# Mutating a Minibinder Against an Actinomycetota CoA-Binding Protein

A methionine on a helix near the end of the target chain lies in the middle of the site studied here, with hydrophobic side chains nearby and arginines around the edge. The target is a CoA-binding protein from Actinomycetota, possibly one domain of it, and the binder is a helical miniprotein of 63 residues. All structures and binding effects described here come from a prediction model, not from laboratory measurement.

Target sequence: MRTRPPIKELRRIYEESRTIAVVGASPDPNKRANVVPAYLKDQGYRIIPVNPNHDEVLGEMCYPSLLEVPDPVDVVDVFRPPIDCPDVARKAVGIGAKVLWLQLGILSDEAAHIAADGGLAFVEDHCIGQMHAMLGLGPGPVHDG

Starting binder: MSEEEREREEHRRRQLKGLKEVLNSKKISREFKKQFFENALEFFEEFDLGEEFRKAKREFEKQ

Backbone model:
């Protein structure tokens, strides 16, 4: 079952967020885990890549775990298999993130439950970059006001 | 017009603006555009913008 907030809530998420941690970020420019965060970075979001297999992604220092990210995170954007998502959800709750977003093709009922229990907005099986573009938010973080 | 209809019309307007931006922006990578046009039809059809999406996709494929 797909979980998506109403359009009005999605707009609020994009407008109020500044920092997006990307779990499973990739340096390969042909992968969604690179292309999507590159788009968001060009739109003015701060991107914090999280992947234990890389030191740098998109010109940003890459952290091995969400728990090691030194700054507040608004959105945790996940490019990991469903089996990994509950652990990511627990960490997202633990660091005080506001949104857990599972990318296109990634669904986890357990992660949804963990997010809900921790008070996080939850999205799954949608692309955060494509949704931003589809909503007509344009360049830079949008202050719709 | 009801509030629900007004919100839908505002969303449709913004969604069309977003479609034109993806099609025409020089700052958006071709790989992002390709993935967008491969995957977003259903969302456009949800708001009765499927024909607009298909037209934009055909234009993208000519670039």
């Amino acid at each position: 079952m797909r979980t998506r907030p109403p359009i009005k809530e999605l707009r609020r998420i994009y407008e109020e967020s500044r920092t997006i941690a990307v779990v499973g970020a990739s340096p390969d420019p042909n992968k969604r885990a690179n292309v999507v965060p590159a788009y968001l970075k060009d739109q003015g979001y701060r991107i914090i890549p999280v992947n234990p297999n890389h030191d740098e992604v998109l010109g940003e220092m890459c952290y091995p775990s969400l728990l090691e990210v030194p700054d507040p995170v608004d959105v945790v954007d996940v490019f990991r298999p469903p089996i990994d998502c509950p652990d990511v959800a627990r960490k997202a709750v633990g660091i005080g993130a506001k949104v857990l977003w599972l990318q296109l093709g990634i669904l986890s009922d357990e992660a949804a439950h963990i997010a809900a229990d921790g008070g996080l907005a939850f999205v799954e099986d949608h692309c955060i970059g494509q949704m931003h573009a589809m909503l007509g938010l344009g360049p830079g973080p949008v202050h719709d006001g | 017009m009801s509030e629900e209809e007004r919100e839908r019309e505002e969303h449709r307007r913004r969604q069309l603006k977003g479609l034109k931006e993806v099609l025409n922006s020089k700052k958006i990578s071709r790989e992002f555009k390709k993935q967008f046009f491969e995957n977003a039809l259903e969302f456009f059809e949800e708001f009765d913008l499927g024909e607009e999406f298909r037209k934009a996709k055909r234009e993208f494929e000519k670039q």

The binder's second helix supplies most of the starting interface, with help from the first helix and the connecting loop. Each variant is made from the best design so far and compared with it. Mutations always refer to the binder.

## F32I

F32I is predicted to bind far more weakly. The original phenylalanine, on the second helix, rests against target V35, Y39, G129 and A133, whereas with isoleucine the binder cannot be placed reliably. A shorter, branched side chain probably cannot fill the space that the flat ring occupies.

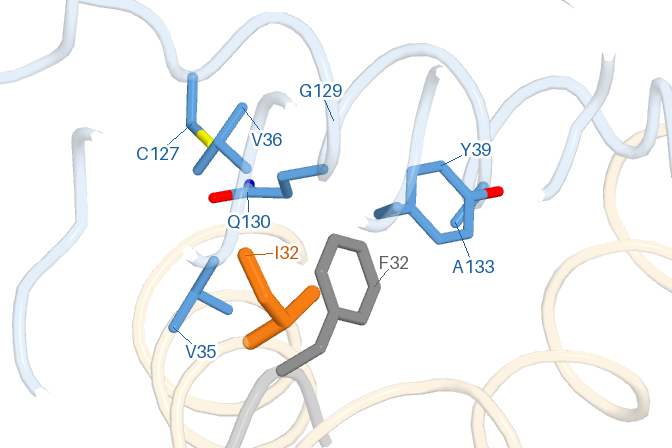
F32I near target V35, Y39, G129 and A133, with the old side chain gray, the new one orange and target residues blue. Here and below, any dashes link polar atoms that lie close in one sampled model; a bond that most other predictions lack is treated as absent in the text.

## F43L

With F43L, the modelled interaction gets much stronger. Further along the second helix, phenylalanine contacts target I7, M131 and M134, while leucine keeps only M134. Binder H11 gains M134 as F36 loses it, and binder Q35 reaches target V35. Replacing the rigid ring may let the helices settle more comfortably. F43L is carried forward.

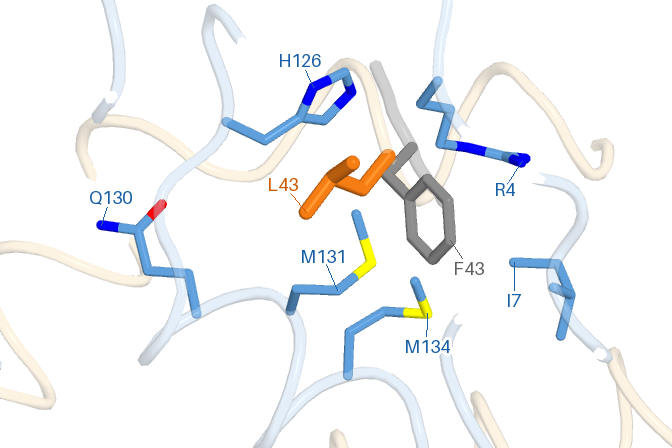
F43L beside target I7, M131 and M134.

## S25D, I28M, F32A and Q35M

Together, S25D, I28M, F32A and Q35M make a much poorer predicted binder, with no dependable docking arrangement. They alter the loop, including its contact with target Y39, remove the ring at 32, and replace the glutamine involved in a backbone hydrogen bond with target Q130. The missing ring is a likely cause, though not isolated here.

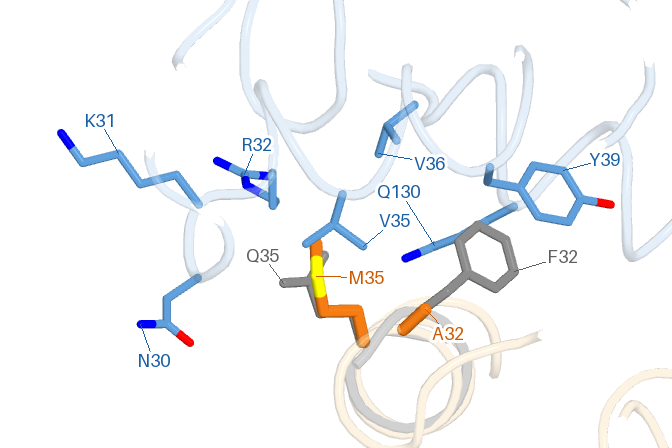
Q35M and F32A, overlaid on the earlier pose, near target R32, V35, Y39 and Q130.

## F32H

F32H is predicted to destabilize the complex severely, leaving the binder's position uncertain. Histidine retains a ring, but a smaller, polar one, which presumably suits the hydrophobic surface of target V35, Y39 and A133 poorly.

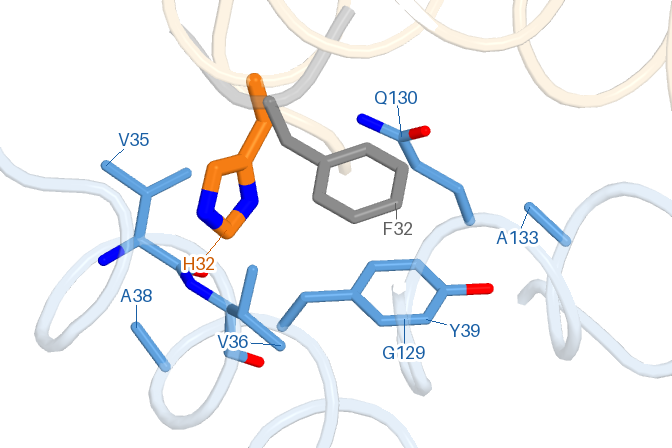
F32H, overlaid on the earlier pose, among target V35, Y39, G129 and A133.

## F47Y

F47Y leaves predicted binding essentially unchanged and is not retained. Both rings lie against target I7 from the far end of the second helix, so there appears to be room for a hydroxyl but no benefit from it.

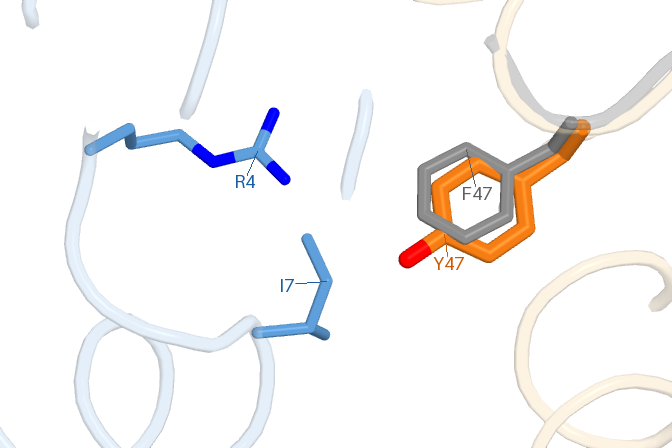
F47Y next to target R4 and I7.

## H11T, V22G, Q35Y and A40S

The combination of H11T, V22G, Q35Y and A40S is predicted to bind more weakly. On the first helix, threonine largely gives up the histidine's contacts with target I7 and M134, and glycine loses a glancing contact with A133. Tyrosine reaches target R32, C127 and Q130, and serine hydrogen bonds to Q130. These gains may not offset the looser packing and glycine's cost to helix stability.

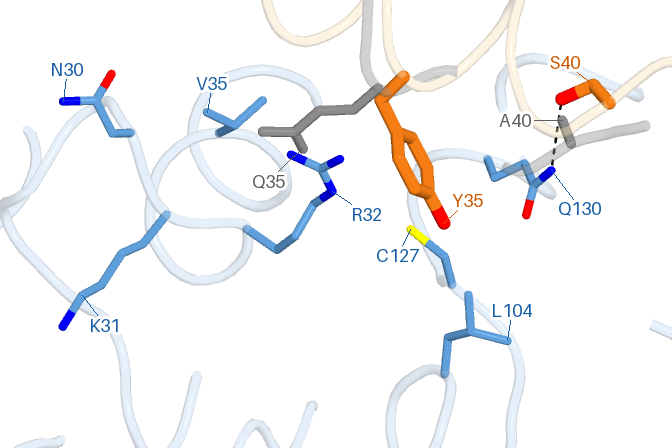
Q35Y and A40S near target R32, C127 and Q130.

## Q15F, K20E, E31K and A40N

When Q15F, K20E, E31K and A40N are combined, the modelled interaction gets much weaker. Phenylalanine extends position 15's contact from target M134 to I7 and L135, lysine 31 hydrogen bonds to target P29 and N30, and asparagine to Q130. Position 20 stays off the interface. However, binder H11 loses M134 and F47 loses I7, so the new ring may be crowding its neighbours.

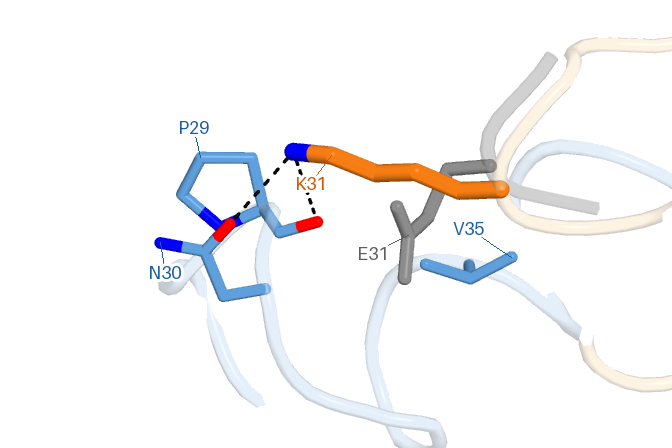
E31K beside target P29, N30 and V35.

## Q15M, G18S, E21F and E46Q

Q15M, G18S, E21F and E46Q give a far poorer predicted binder, and its pose shifts. Position 15 moves from target M134 to L135, serine hydrogen bonds to the backbone of target A133, and position 21 leaves target P139. E46Q removes the salt bridge to target R4, and binder E42 loses its bridge to R2. Lost charge pairing or added bulk at 18 and 21 could be responsible.

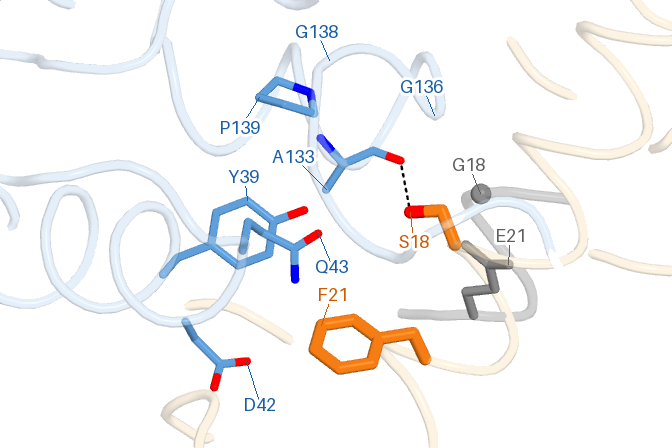
G18S and E21F near target Y39, D42, A133 and P139.

## R14D, Q35N, N39D and F44Y

The set R14D, Q35N, N39D and F44Y is predicted to stabilize the complex. On the first helix, aspartate 14 turns a like-charge encounter with target R11 into a salt bridge. On the second, asparagine 35 hydrogen bonds to target R32, while aspartate 39 and the unchanged binder E38 form salt bridges with it. Aspartate 39 also hydrogen bonds to target Q130, and tyrosine keeps the contact with M134. Better charge matching is a plausible explanation, although no single mutation can be credited. All four are carried forward.

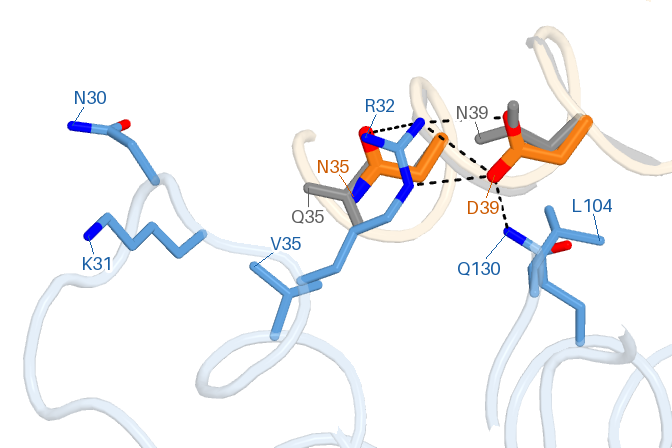
Q35N and N39D with target R32, L104 and Q130.

## H11N, D14H, E31A and N35Y

Predicted binding holds about level with H11N, D14H, E31A and N35Y, which are not adopted. Positions 11 and 31 still touch target I7 and V35, respectively. Histidine 14 exchanges the salt bridge to target R11 for a hydrogen bond, and tyrosine lies against target R32 while hydrogen bonding to the N30 backbone. Replacement contacts may compensate for those lost.

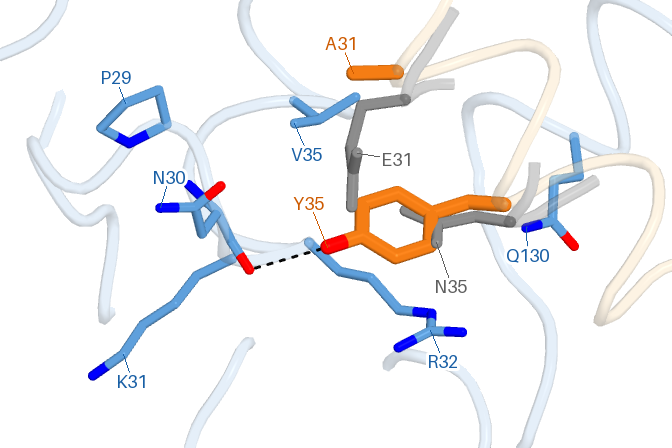
N35Y and E31A near target N30, R32 and V35.

## E7P, D14N, E31G and F32Y

E7P, D14N, E31G and F32Y are predicted to weaken binding sharply, and no convincing complex emerges. The acids that paired with target K8 and R11 are gone, proline and glycine may each disturb a helix, and the ring at 32 gains a hydroxyl that may not fit. These causes cannot be separated.

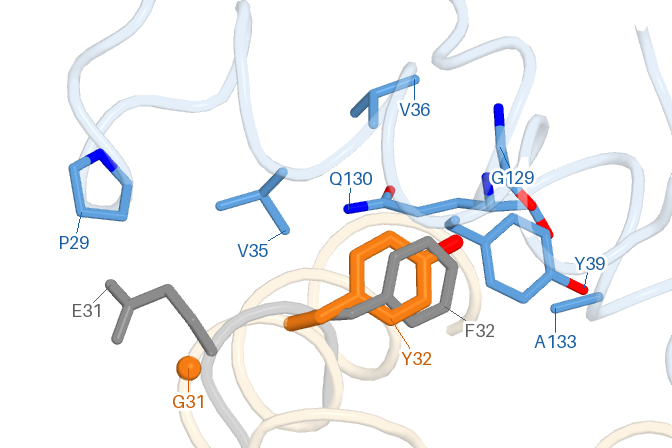
F32Y and E31G, overlaid on the earlier pose, near target V35, Y39 and A133.

## H11N

H11N alone makes no appreciable difference to the modelled interaction and is set aside. Asparagine preserves the contact with target I7 and adds a hydrogen bond to R11, while binder E7 loses its packing against target K8. An extra hydrogen bond need not improve a design.

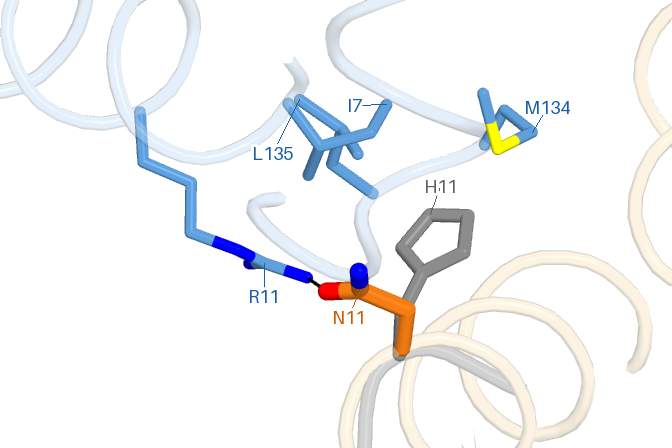
H11N beside target I7 and R11.

## E3Y, S29I, F36H and L43F

The variant carrying E3Y, S29I, F36H and L43F is predicted to bind much more weakly and lacks a trustworthy placement. Positions 3 and 29 previously only grazed the target. F36H puts a polar ring where phenylalanine met target Q130 and A133, and L43F reverses an earlier gain, so either is a plausible contributor.

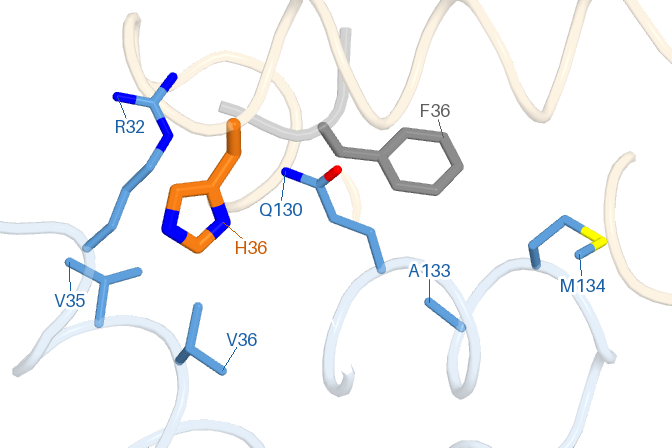
F36H, overlaid on the earlier pose, near target Q130, A133 and M134.

## K27N, F32T, F36M and D39H

With K27N, F32T, F36M and D39H, the modelled interaction becomes far weaker and the binding mode is unresolved. Beyond changing a loop residue near target D42, the variant removes both rings facing target A133 and an acid paired with R32. That probably strips too much from the centre of the interface.

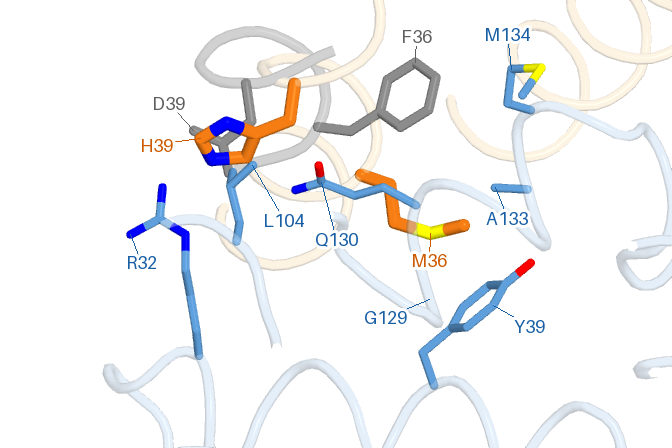
D39H and F36M, overlaid on the earlier pose, near target R32, Q130 and A133.

## H11N, Q15M, E31A and A40L

H11N, Q15M, E31A and A40L yield a better predicted binder. Alanine 40 only skimmed target Q130, whereas leucine rests against both Q130 and M131. Methionine gives target M134 a more hydrophobic partner, alanine 31 still meets V35, and asparagine again hydrogen bonds to R11. Binder F36 and L43 also pick up target M134 and M131, respectively. Since H11N alone is neutral, fuller hydrophobic packing is the likelier explanation. All four are carried forward.

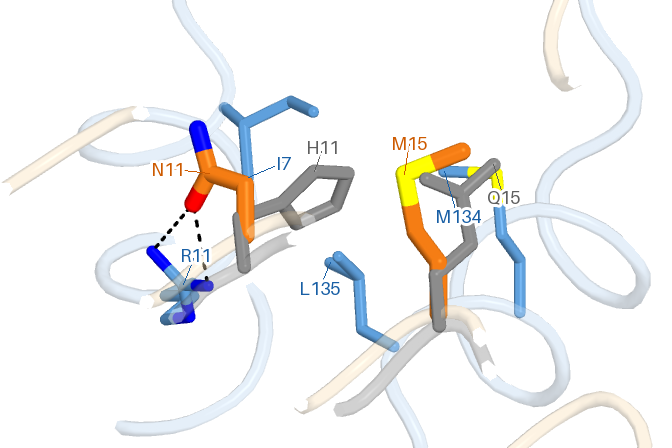
H11N and Q15M among target I7, R11, M134 and L135.

## E7Q, G18S, I28F and F32H

Introducing E7Q, G18S, I28F and F32H is predicted to destabilize the complex greatly, with no credible pose remaining. Positions 7 and 18 previously made only light contact, and loop residue I28 leaned on target Y39. F32H was already damaging alone and may suffice to explain the result.

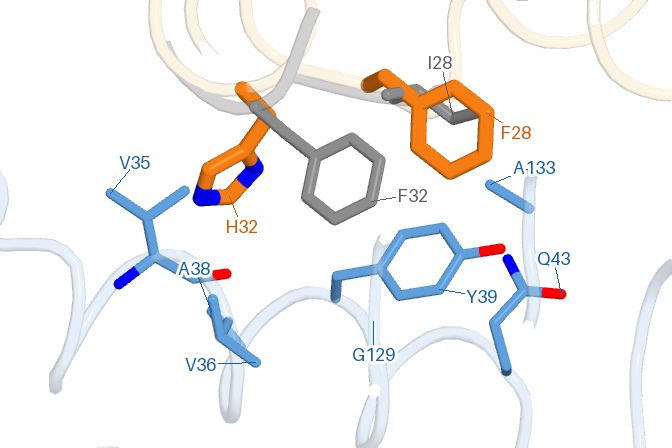
F32H and I28F, overlaid on the earlier pose, near target V35, Y39 and A133.

## E7D

E7D is predicted to bind about as tightly and is not kept. By this stage the first-helix glutamate only brushes target K8, so losing that contact with the shorter aspartate appears to cost little.

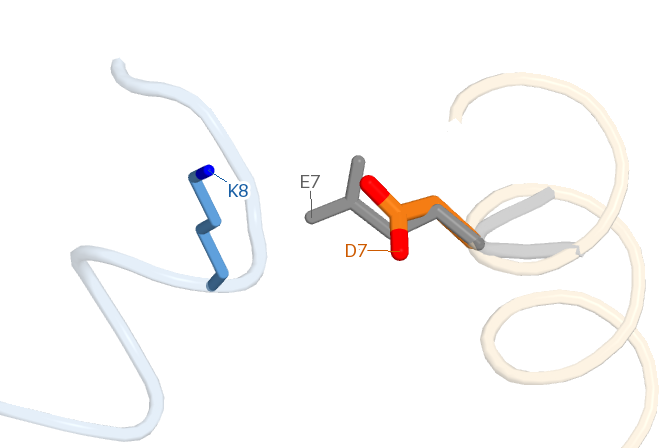
E7D near target K8.

## L43M

The modelled interaction is much the same with L43M, and leucine stays. Methionine keeps target M134 and trades M131 for R4. Its similarity to leucine, and leucine's advantage over phenylalanine, suggest that this position prefers a nonaromatic hydrophobic side chain.

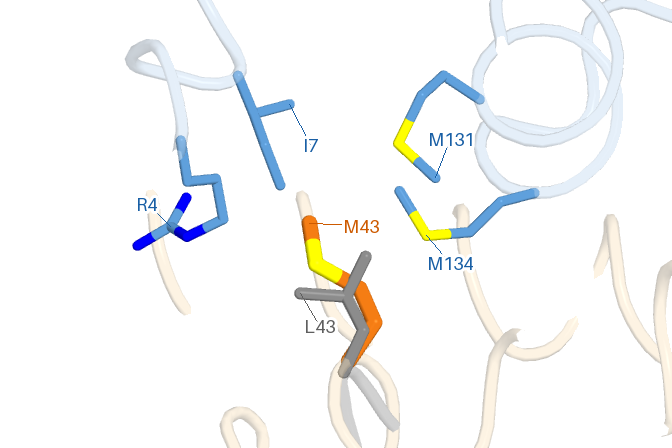
L43M among target R4, M131 and M134.

## S29Q

S29Q makes a much poorer predicted binder. The loop serine only grazes target V35, and glutamine has no consistent partner. Yet binder F32 loses target V35 and A133, and N35 loses its backbone hydrogen bond with Q130, while binder K17 and E21 gain target G136. The local contacts do not explain this. Serine may cap the start of the second helix and so help position F32.

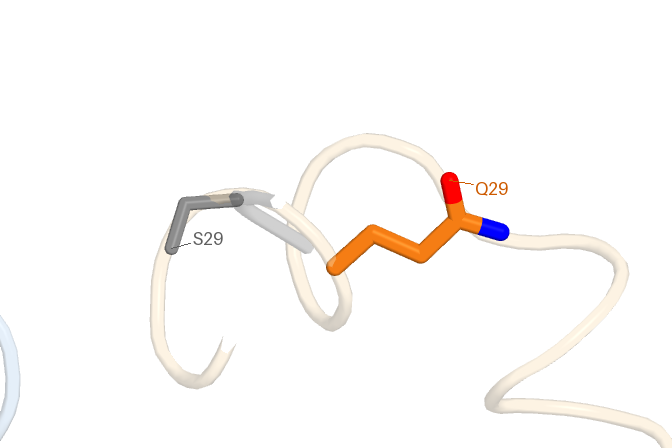
S29Q, with the old binder overlaid on the new pose and no target residue close enough to draw.

## The resulting design

The best design overall carries H11N, R14D, Q15M, E31A, Q35N, N39D, A40L, F43L and F44Y. It is predicted to bind far more tightly than the starting binder, with a confidently modelled interface.

Final binder: MSEEEREREENRRDMLKGLKEVLNSKKISRAFKKNFFEDLLELYEEFDLGEEFRKAKREFEKQ

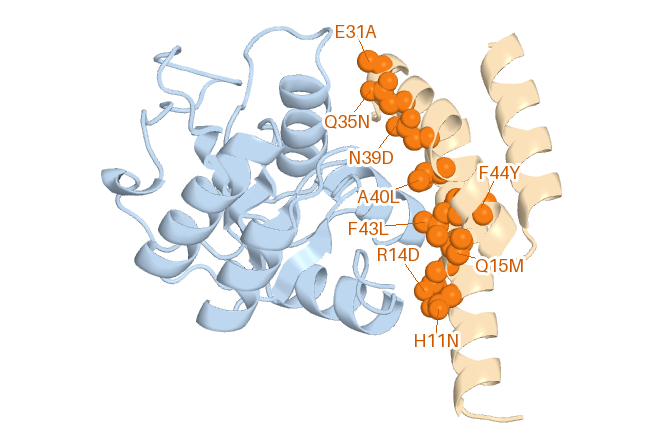
The final complex, with the target pale blue, the binder pale orange and side chains that differ from the start as orange spheres.

## What the target asks of a binder

The predictions favor phenylalanine at binder position 32, against target V35, Y39, G129, Q130 and A133. Every variant replacing it fares far worse, including the isolated changes to isoleucine and histidine. Around target M131 and M134, they favor leucine or methionine at 43 over phenylalanine. Binder M15, F36, L40 and Y44 complete this hydrophobic patch, although none is tested alone. Either phenylalanine or tyrosine at 47 serves against target I7.

At the edge, the favored design answers target arginines with acids and amides: N11 and D14 for R11, N35, E38 and D39 for R32, and E46 for R4. Support for these pairings comes from grouped mutations, and positions 11, 14 and 35 accept alternatives.

The predictions argue against replacing F32, restoring phenylalanine at 43, or changing loop residue S29 to glutamine, despite its slight contact. They also discourage counting on added hydrogen bonds when the hydrophobic packing is disturbed.